Editing a minibinder against Acinetobacter TsaB

The target was the tRNA threonylcarbamoyladenosine biosynthesis protein TsaB from Acinetobacter.

Target sequence: MKLLALESANEQCSVSLINDSQELYFQLDERAKAQTQTILPLTEQALLQTATQLADLTAIAFSRGPGSFSGVRINAAVTQALAWSQDLPVIPVSSLQALAQAAYRLTGLQQVTAVLDARMQEVYIANFCMDDHGIMQAIDEEKLLNYEQATAYCKYKPVGSGSELIKPEHIDSSNISTQISSVIKIQATAQDIAMIARMRAVQQDWVAAEHALPVYLRDDAWKKIPEQGKSN

Starting binder sequence: MRFEDLLDELKNSDNKLPVLEKIEKKVEEDGGSSSFKGIDLRTLQNIIVVLVDLFNSDDEAIREIVKRAFREAFRLLR

Folding the sequences together gives this model.
């Protein structure tokens, strides 16, 4: 079972190719924050270096948001085009779930609150606990909240780009105060998307390529802005 | 003619099909020259971003042209 995973929703661009539980390829482009257009070069490298054709893939997974508007849109668009060309199914993965999975991979924490800076004094937030298969699962809804609301919503150790923007009183951070910068700098990569997607692919929990749409927690707000201007 | 010019024409056209036919033909013609179909990968990403909005069109002819364009653009990865 070969899976291609694409991440460009939040600050960085990465690609992972796995065969079952084995990582065949992983590349992270840390420059992607300034160059949102490197996902196709990385995808080409993944396929060439592993001697894999698109038709050999079982599915394509991607980070569907929430995240930066352009990053989420590009990630979804590239995933749709690749999948359409080969009639492949797609596995949309929450950016918050991928962040929680990255926190487990990097720190061993099995309970985290994933928090992304959403700009405009708001954050994307959800609370996660590890399941019996080693996958971080949301225990509540993904929300766009202001800092005060998000502080009240936070149940576990906050991780991610928004973690310093909230100040939960009831979470003991004394054991990790010396590592606070490493916890703040946790970002999801295509490795984390691939891990989540592998478990979903076993259950055939996927969608057709035309349904591989991004999730914007501000979608209704964007549709109300007359200068939105991207549809033709 | 460049892809950027065709994509601008597509955005400004009420009838999308003639412009999409030009885009598909150019993808096919450029596909024999070099590494990734002979199209610069960053240019290809821009084409993808513009064309995927048309995949859900009610017009089957539009959907089929877009799908053929993607199959041709990714021919060397198949």
């Amino acid at each position: 079972m070969k899976l291609l995973a694409l991440e460009s929703a939040n600050e960085q661009c990465s690609v992972s190719l796995i065969n079952d539980s084995q990582e065949l390829y992983f590349q992270l482009d840390e420059r992607a924050k300034a160059q949102t257009q490197t996902i196709l070069p990385l995808t080409e490298q993944a396929l060439l270096q592993t001697a894999t054709q698109l038709a050999d893939l079982t599915a394509i997974a991607f980070s569907r948001g929430p995240g930066s508007f352009s990053g989420v849109r590009i990630n979804a668009a590239v995933t749709q085009a690749l999948a359409w060309s080969q009639d492949l199914p797609v596995i949309p993965v929450s950016s918050l779930q991928a962040l929680a999975q990255a926190a487990y991979r990097l720190t061993g924490l099995q309970q985290v609150t994933a928090v992304l800076d959403a700009r405009m004094q708001e954050v994307y937030i959800a609370n996660f606990c590890m399941d019996d298969h080693g996958i971080m699962q949301a225990i509540d809804e993904e929300k766009l909240l202001n800092y005060e609301q998000a502080t009240a919503y936070c149940k576990y150790k906050p991780v991610g780009s928004g973690s310093e923007l909230i100040k939960p009183e009831h979470i003991d951070s004394s054991n990790i105060s010396t590592q606070i910068s490493s916890v703040i700098k946790i970002q999801a990569t295509a490795q984390d998307i691939a891990m989540i997607a592998r478990m979903r692919a076993v259950q055939q929990d996927w969608v057709a390529a035309e349904h591989a749409l991004p999730v914007y927690l501000r979608d209704d707000a964007w549709k109300k802005i007359p200068e939105q201007g991207k549809s033709n | 003619m460049r892809f950027e010019d065709l994509l601008d024409e597509l955005k400004n056209s009420d009838n999308k099909l003639p412009v999409l036919e030009k885009i598909e033909k150019k993808v096919e013609e450029d596909g024999g020259s070099s590494s990734f179909k002979g199209i610069d990968l960053r240019t290809l990403q821009n084409i993808i971003v513009v064309l995927v909005d048309l995949f859900n069109s009610d017009d089957e002819a539009i959907r089929e042209i877009v799908k053929r364009a993607f199959r041709e653009a990714f021919r060397l990865l198949r």

Every structure and binding outcome described here was computed, not measured.

The first variant, Val66Asn/Phe74Leu, was predicted to bind far worse than the starting design. The binder's Phe74 had rested against target Ala81 and Leu82, whereas leucine met Ala81 and Ser85. The binder's Lys67 also lost its salt bridge to target Asp87. The smaller side chain may have filled this nonpolar patch poorly, but Asn66, which made no lasting contact, could have contributed. The starting sequence remained the working design.

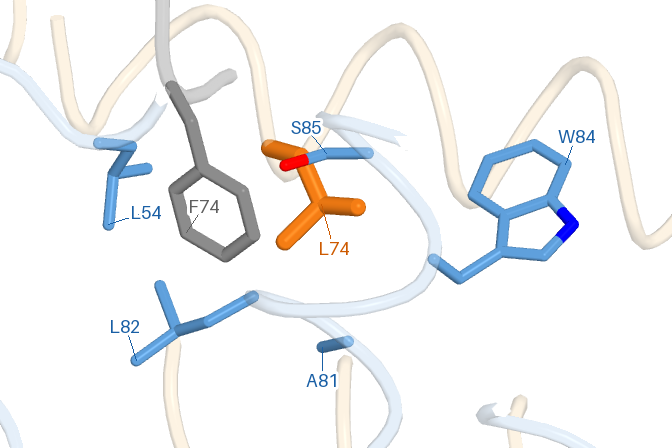
Phe74Leu near target Ala81, Leu82 and Ser85, with the old side chain gray, the new one orange and target residues blue. Each close-up shows one of several predicted models, with close polar atoms joined by dashes; the text goes by what most predictions agree on, which may be fewer bonds.

Next to the working design, Lys11Leu/Ile48Trp bound far worse in the prediction, and the binder could not be placed reliably. Its Lys11 had made no regular contact, while its Ile48 had sat against target Ala77 and Ala81. Alanines let a neighboring helix approach closely, so tryptophan may have been too bulky, although neither edit was tried alone.

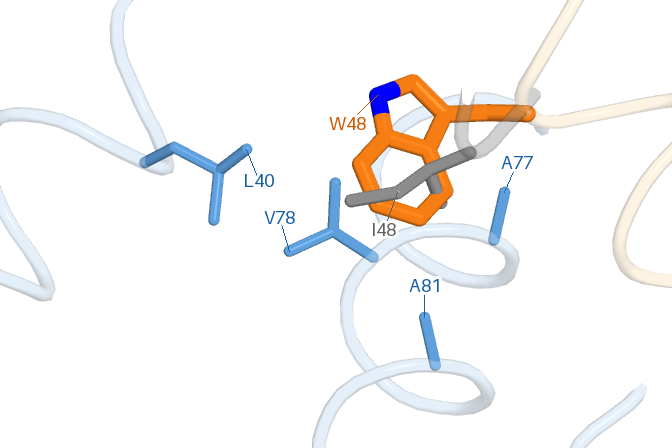
Ile48Trp laid onto the earlier design's pose, beside target Leu40, Ala77, Val78 and Ala81.

The Phe36Ile variant showed essentially unchanged predicted binding and was not kept. In a binder loop, Phe36 had leaned on target Glu44, while isoleucine found no consistent partner. That contact appeared dispensable.

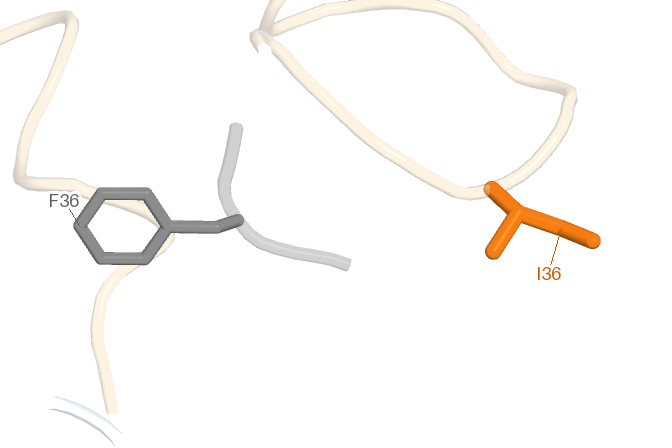
Phe36Ile with the old binder laid onto the new pose and no target residue close enough to draw.

Between Phe70Val and the working design, the predicted advantage went to the working design. Phe70, in the binder's fourth helix, had spanned target Ala81 and Trp84, but valine reached only Ala81. New contacts elsewhere did not compensate, suggesting that the ring's reach to Trp84 mattered.

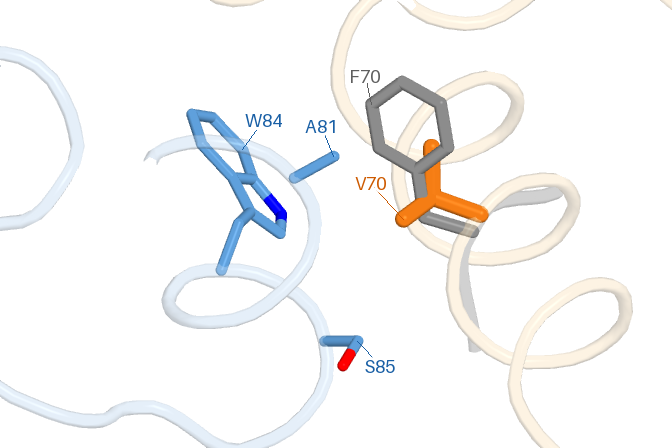
Phe70Val beside target Ala81, Trp84 and Ser85.

For Phe55Met, the computed result was a gain in binding. Phe55, in the binder's third helix, had touched target Trp84 and Glu210. Methionine kept both and added Gln80 and Ala209, while the binder's Asn56 gained a hydrogen bond to the backbone of target Glu210. A flexible side chain probably followed this surface better than a rigid ring. This variant became the working design.

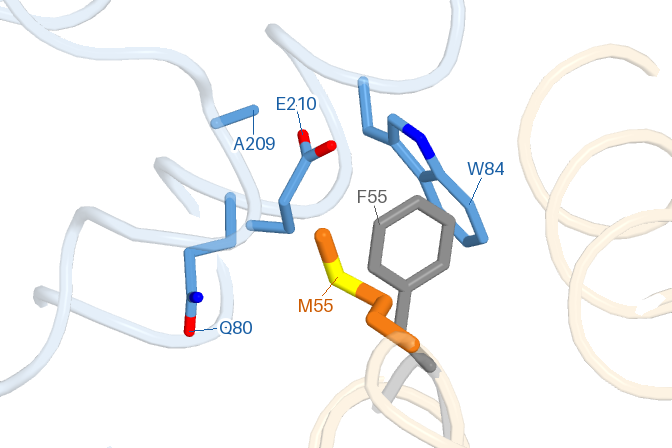
Phe55Met among target Gln80, Trp84, Ala209 and Glu210.

With Val52Thr/Phe74Tyr swapped in, the binder was predicted to be much weaker. Thr52 retained valine's contact with target Ala77. Tyr74 left target Ala81 and Leu82 for Leu54 and Gln86, hydrogen bonding to the Leu54 backbone. Both edits put hydroxyls at nonpolar contacts, and the new bond may not have repaid the cost of removing them from water.

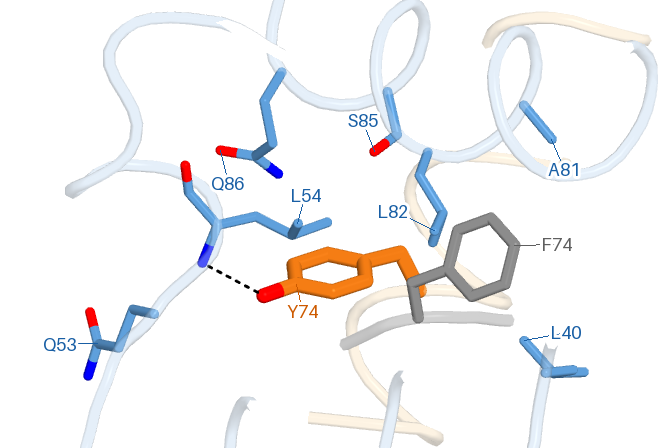
Phe74Tyr near target Leu54, Ala81, Leu82 and Gln86.

The computed verdict on Val49Glu/Phe70Met/Arg71Tyr was greatly impaired binding. Glu49 lay against target Ile74, which valine had only grazed, and Met70 preserved the contacts with target Ala81 and Trp84. Tyr71 still touched target Ser85 but lacked arginine's hydrogen bond to its backbone. That loss, or a charge beside a nonpolar side chain, could have been responsible.

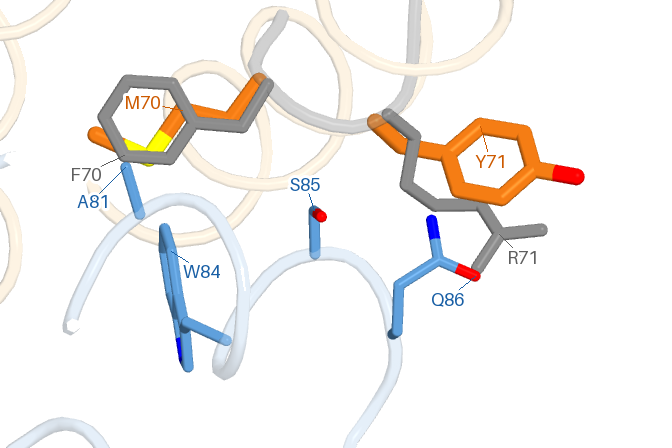
Phe70Met and Arg71Tyr beside target Ala81, Trp84 and Ser85.

Compared with the working design, Gln45Leu was predicted to bind about equally well. In the binder's third helix, it exchanged a hydrogen bond to the backbone of target Thr36 for nonpolar contact with target Leu40. The trade appeared even, and glutamine stayed.

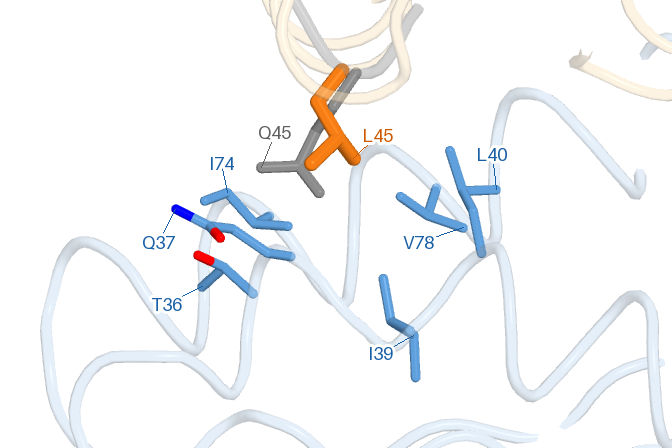
Gln45Leu near target Thr36, Leu40 and Ile74.

The Val49Ile/Val66Ser variant showed reduced binding in the model. Ile49 made fuller contact with target Ile74, and Ser66 stayed against target Trp84, but the binder's Asn56 lost its hydrogen bond to target Glu210. Small, polar serine may have covered the tryptophan less well than valine, though its effect was not isolated.

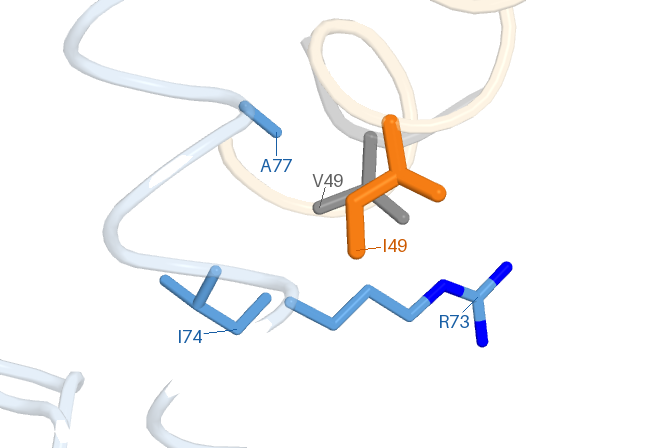
Val49Ile beside target Arg73, Ile74 and Ala77.

Between Leu41His/Glu72Leu/Leu76Pro and the working design, the predicted advantage went to the variant. His41, in the third helix, kept leucine's contact with target Pro41 and added a hydrogen bond to target Glu44, whose carboxylate suits a ring NH donor. Binder positions 72 and 76 had no lasting target contact before or after. Histidine offered the most visible explanation, but could not be credited alone. All three edits were carried forward.

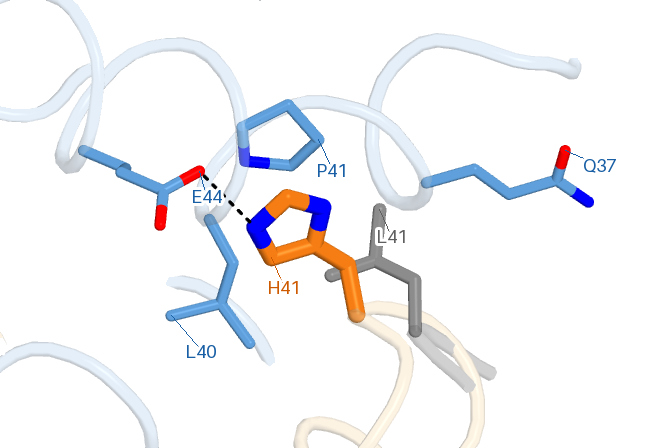
Leu41His near target Leu40, Pro41 and Glu44.

For Gln45Leu/Met55Trp/Phe74Tyr, the result was a large loss in predicted binding. Binder residue 45 moved from target Ile74 to Thr36, and Trp55 lacked methionine's contacts with target Ala209 and Glu210. Tyr74 again abandoned target Ala81 and Leu82 for Leu54. This repeated shift suggested that the patch accommodated a hydroxyl poorly.

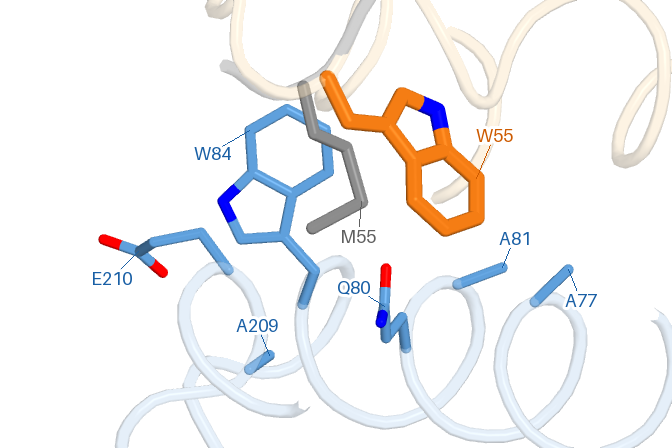
Met55Trp among target Gln80, Trp84, Ala209 and Glu210.

Swapping in Gln45Trp/Met55Ile/Phe70Tyr gave a weaker binder in the prediction. Trp45 spread beyond target Ile74 to Thr36, Leu40 and Val78, and Tyr70 added target Ser85, while Ile55 lost target Ala209. Branched isoleucine may have fitted less well than methionine, but the mostly broader contacts did not readily explain the decline.

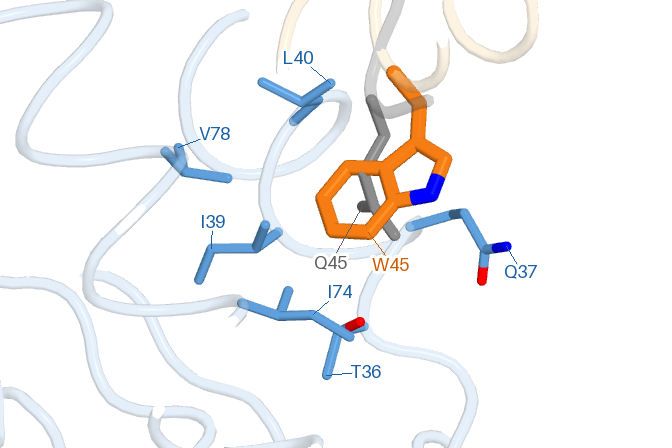
Gln45Trp near target Thr36, Leu40, Ile74 and Val78.

The predicted verdict on Arg42His/Val52Leu/Phe74Trp was severely impaired binding. Binder position 42 remained without a regular partner, Leu52 added target Ala81, and Trp74 exchanged target Ser85 for Leu54. Meanwhile the binder's Ile48 lost target Ala81, and its Met55 lost target Gln80. The enlarged side chains may have crowded their neighbors away from the target helix.

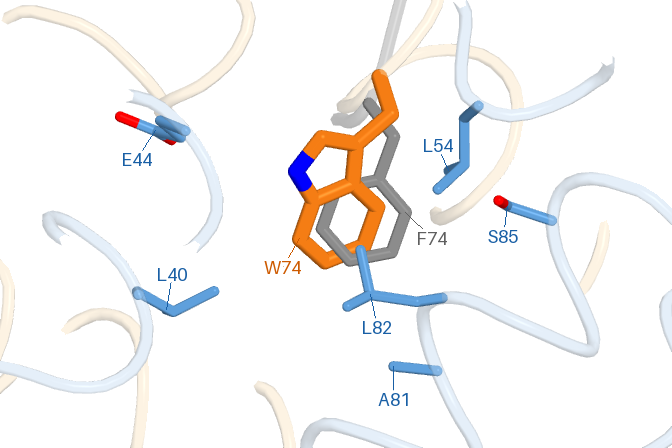
Phe74Trp beside target Leu54, Ala81, Leu82 and Ser85.

Next to the working design, Gln45Asp was expected to bind worse. Aspartate still touched target Ile74, but binder Ile48 and Met55 again lost target Ala81 and Gln80, respectively. Since leucine had been tolerated here earlier, the likely difficulty was placing a charge against a largely nonpolar surface.

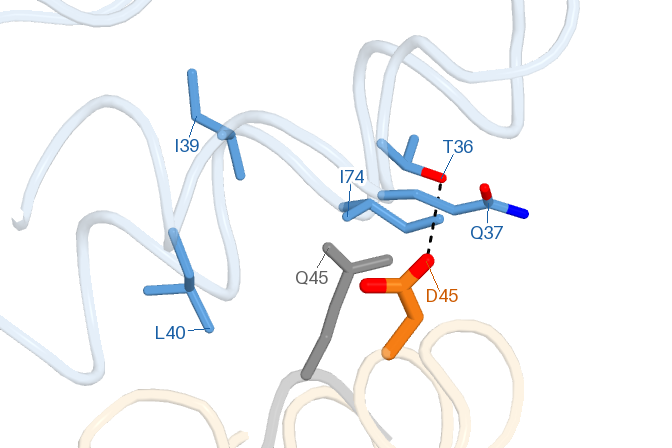
Gln45Asp near target Thr36, Leu40 and Ile74.

The Leu77Tyr/Arg78Asn variant showed improved predicted binding. At the end of the binder's fourth helix, Tyr77 kept leucine's contacts with target Glu44, Leu47 and Leu54, including the backbone hydrogen bond to Leu54, and also reached Thr43 and Leu82. Where Arg78 had simply rested on target Gln86, Asn78 hydrogen bonded to it and to the backbones of target Leu54 and Ala55. The ring plausibly filled spare room while the short amide satisfied nearby polar groups. Both edits entered the working design, their separate contributions unknown.

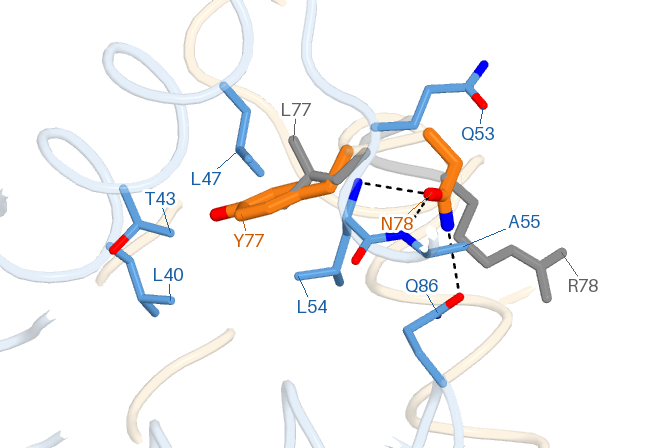
Leu77Tyr and Arg78Asn among target Thr43, Leu47, Leu54, Ala55 and Gln86.

With Gln45Asn/Arg71Tyr/Phe74Asp swapped in, predicted binding became far weaker, and no dependable arrangement of the complex emerged. Binder Gln45 had touched target Ile74, and binder Arg71 had bonded to target Ser85 and Asp87. Phe74 had nestled among target Leu54, Ala81 and Leu82. Placing a carboxylate in that oily patch was probably costly, as was removing the arginine's salt bridge.

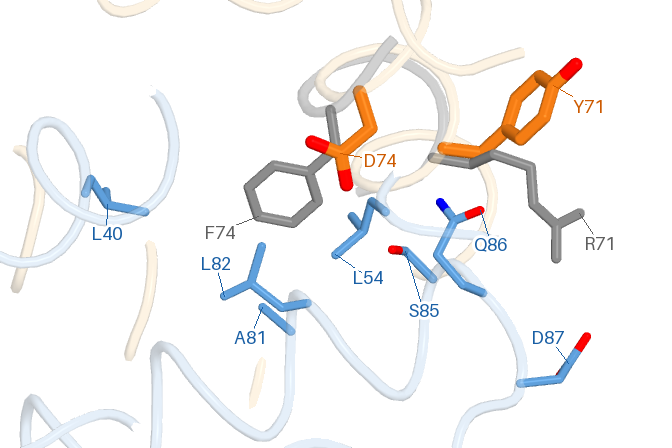
Phe74Asp and Arg71Tyr laid onto the earlier design's pose, near target Leu54, Leu82, Ser85 and Asp87.

For Val49Phe/Asn56Ile/Lys67Tyr, the computed verdict was much poorer binding, with the binder sitting differently on the target. Val49 had skimmed target Arg73, Ile74 and Ala77, but Phe49 occupied the patch around Leu47, Leu54 and Leu82 that binder Tyr77 had held. Residue 56 moved from near target Glu210 to Val78, and Tyr67 lost lysine's contacts with target Trp84 and Asp87. New hydrophobic surface and a missing salt bridge may together have encouraged the rearrangement.

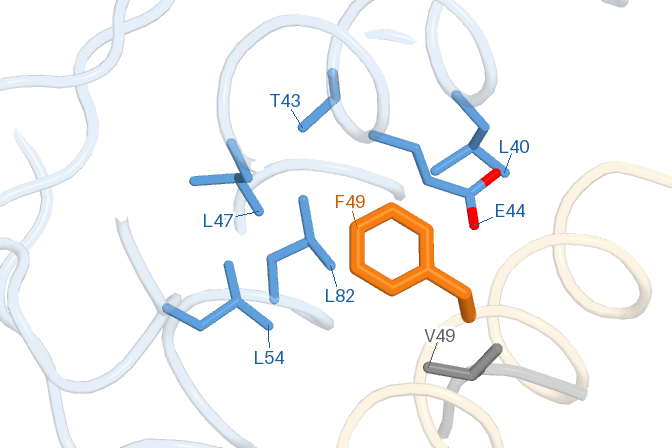
Val49Phe with the old binder laid onto the new pose, near target Leu40, Leu47, Leu54 and Leu82.

Against the working design, Gln45Val/Met55Tyr/Val66Pro was predicted to bind far worse. Val45 traded target Ile74 for Thr36, Leu40 and Val78. Tyr55 gained a hydrogen bond to the backbone of target Gln80 but lost Ala209. Pro66 still touched target Trp84, although binder Arg63 no longer did. Proline lacks a backbone NH and may have disturbed the fourth helix here, but any of the edits could have contributed.

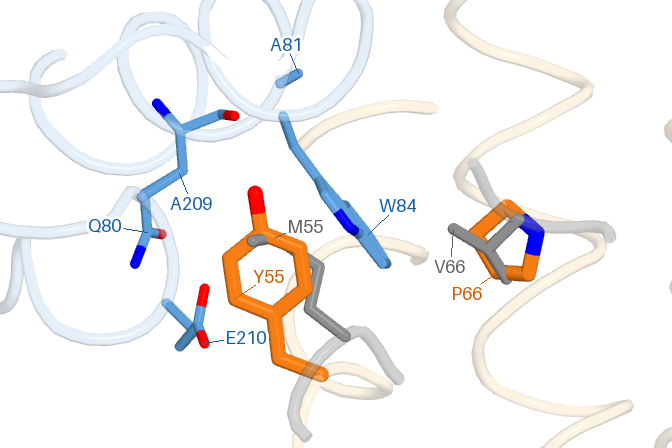
Met55Tyr and Val66Pro near target Gln80, Trp84, Ala209 and Glu210.

The best design overall carried Leu41His/Phe55Met/Glu72Leu/Leu76Pro/Leu77Tyr/Arg78Asn. It was predicted to bind far better than the starting design, with a confidently modelled interface.

Final binder sequence: MRFEDLLDELKNSDNKLPVLEKIEKKVEEDGGSSSFKGIDHRTLQNIIVVLVDLMNSDDEAIREIVKRAFRLAFRPYN

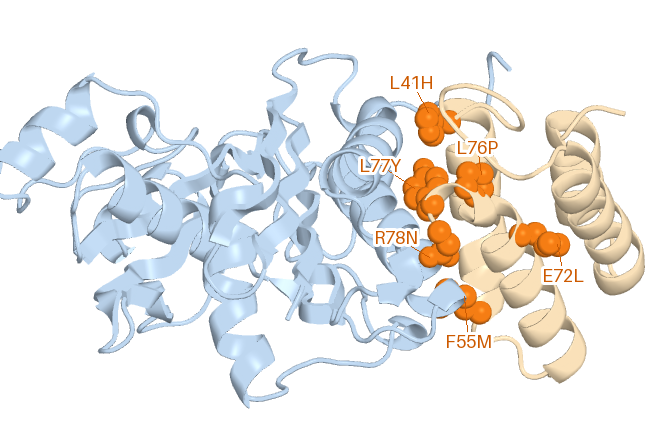
The final complex, with the target pale blue, the binder pale orange and side chains that differ from the start as orange spheres.

Taken together, the predictions favored a binder whose third and fourth helices laid closely fitted nonpolar side chains along the target helix bearing Ala77, Ala81, Leu82 and Trp84. Binder Ile48, Val52, Phe70 and Phe74 formed that core, although only Phe70 was tested alone. Flexible methionine was preferred at binder position 55, where it was the only residue tried that reached target Ala209. Around the core, the favored design paired binder His41 with target Glu44, and binder Lys67 and Arg71 with target Asp87. It ended in an aromatic Tyr77 and a hydrogen-bonding Asn78 beside target Leu54.

Binder positions 36 and 45 tolerated isoleucine and leucine, respectively, but the predictions disfavored aspartate at 45 and shrinking Phe70 to valine. On the less certain evidence of combined edits, they also argued against replacing Phe74 or Val49, adding bulk at 48 or 52, putting polar residues or proline at 66, and removing the positive charges at 67 and 71. An added contact or hydrogen bond was not enough on its own, and the predicted gains came where new interactions left the core intact.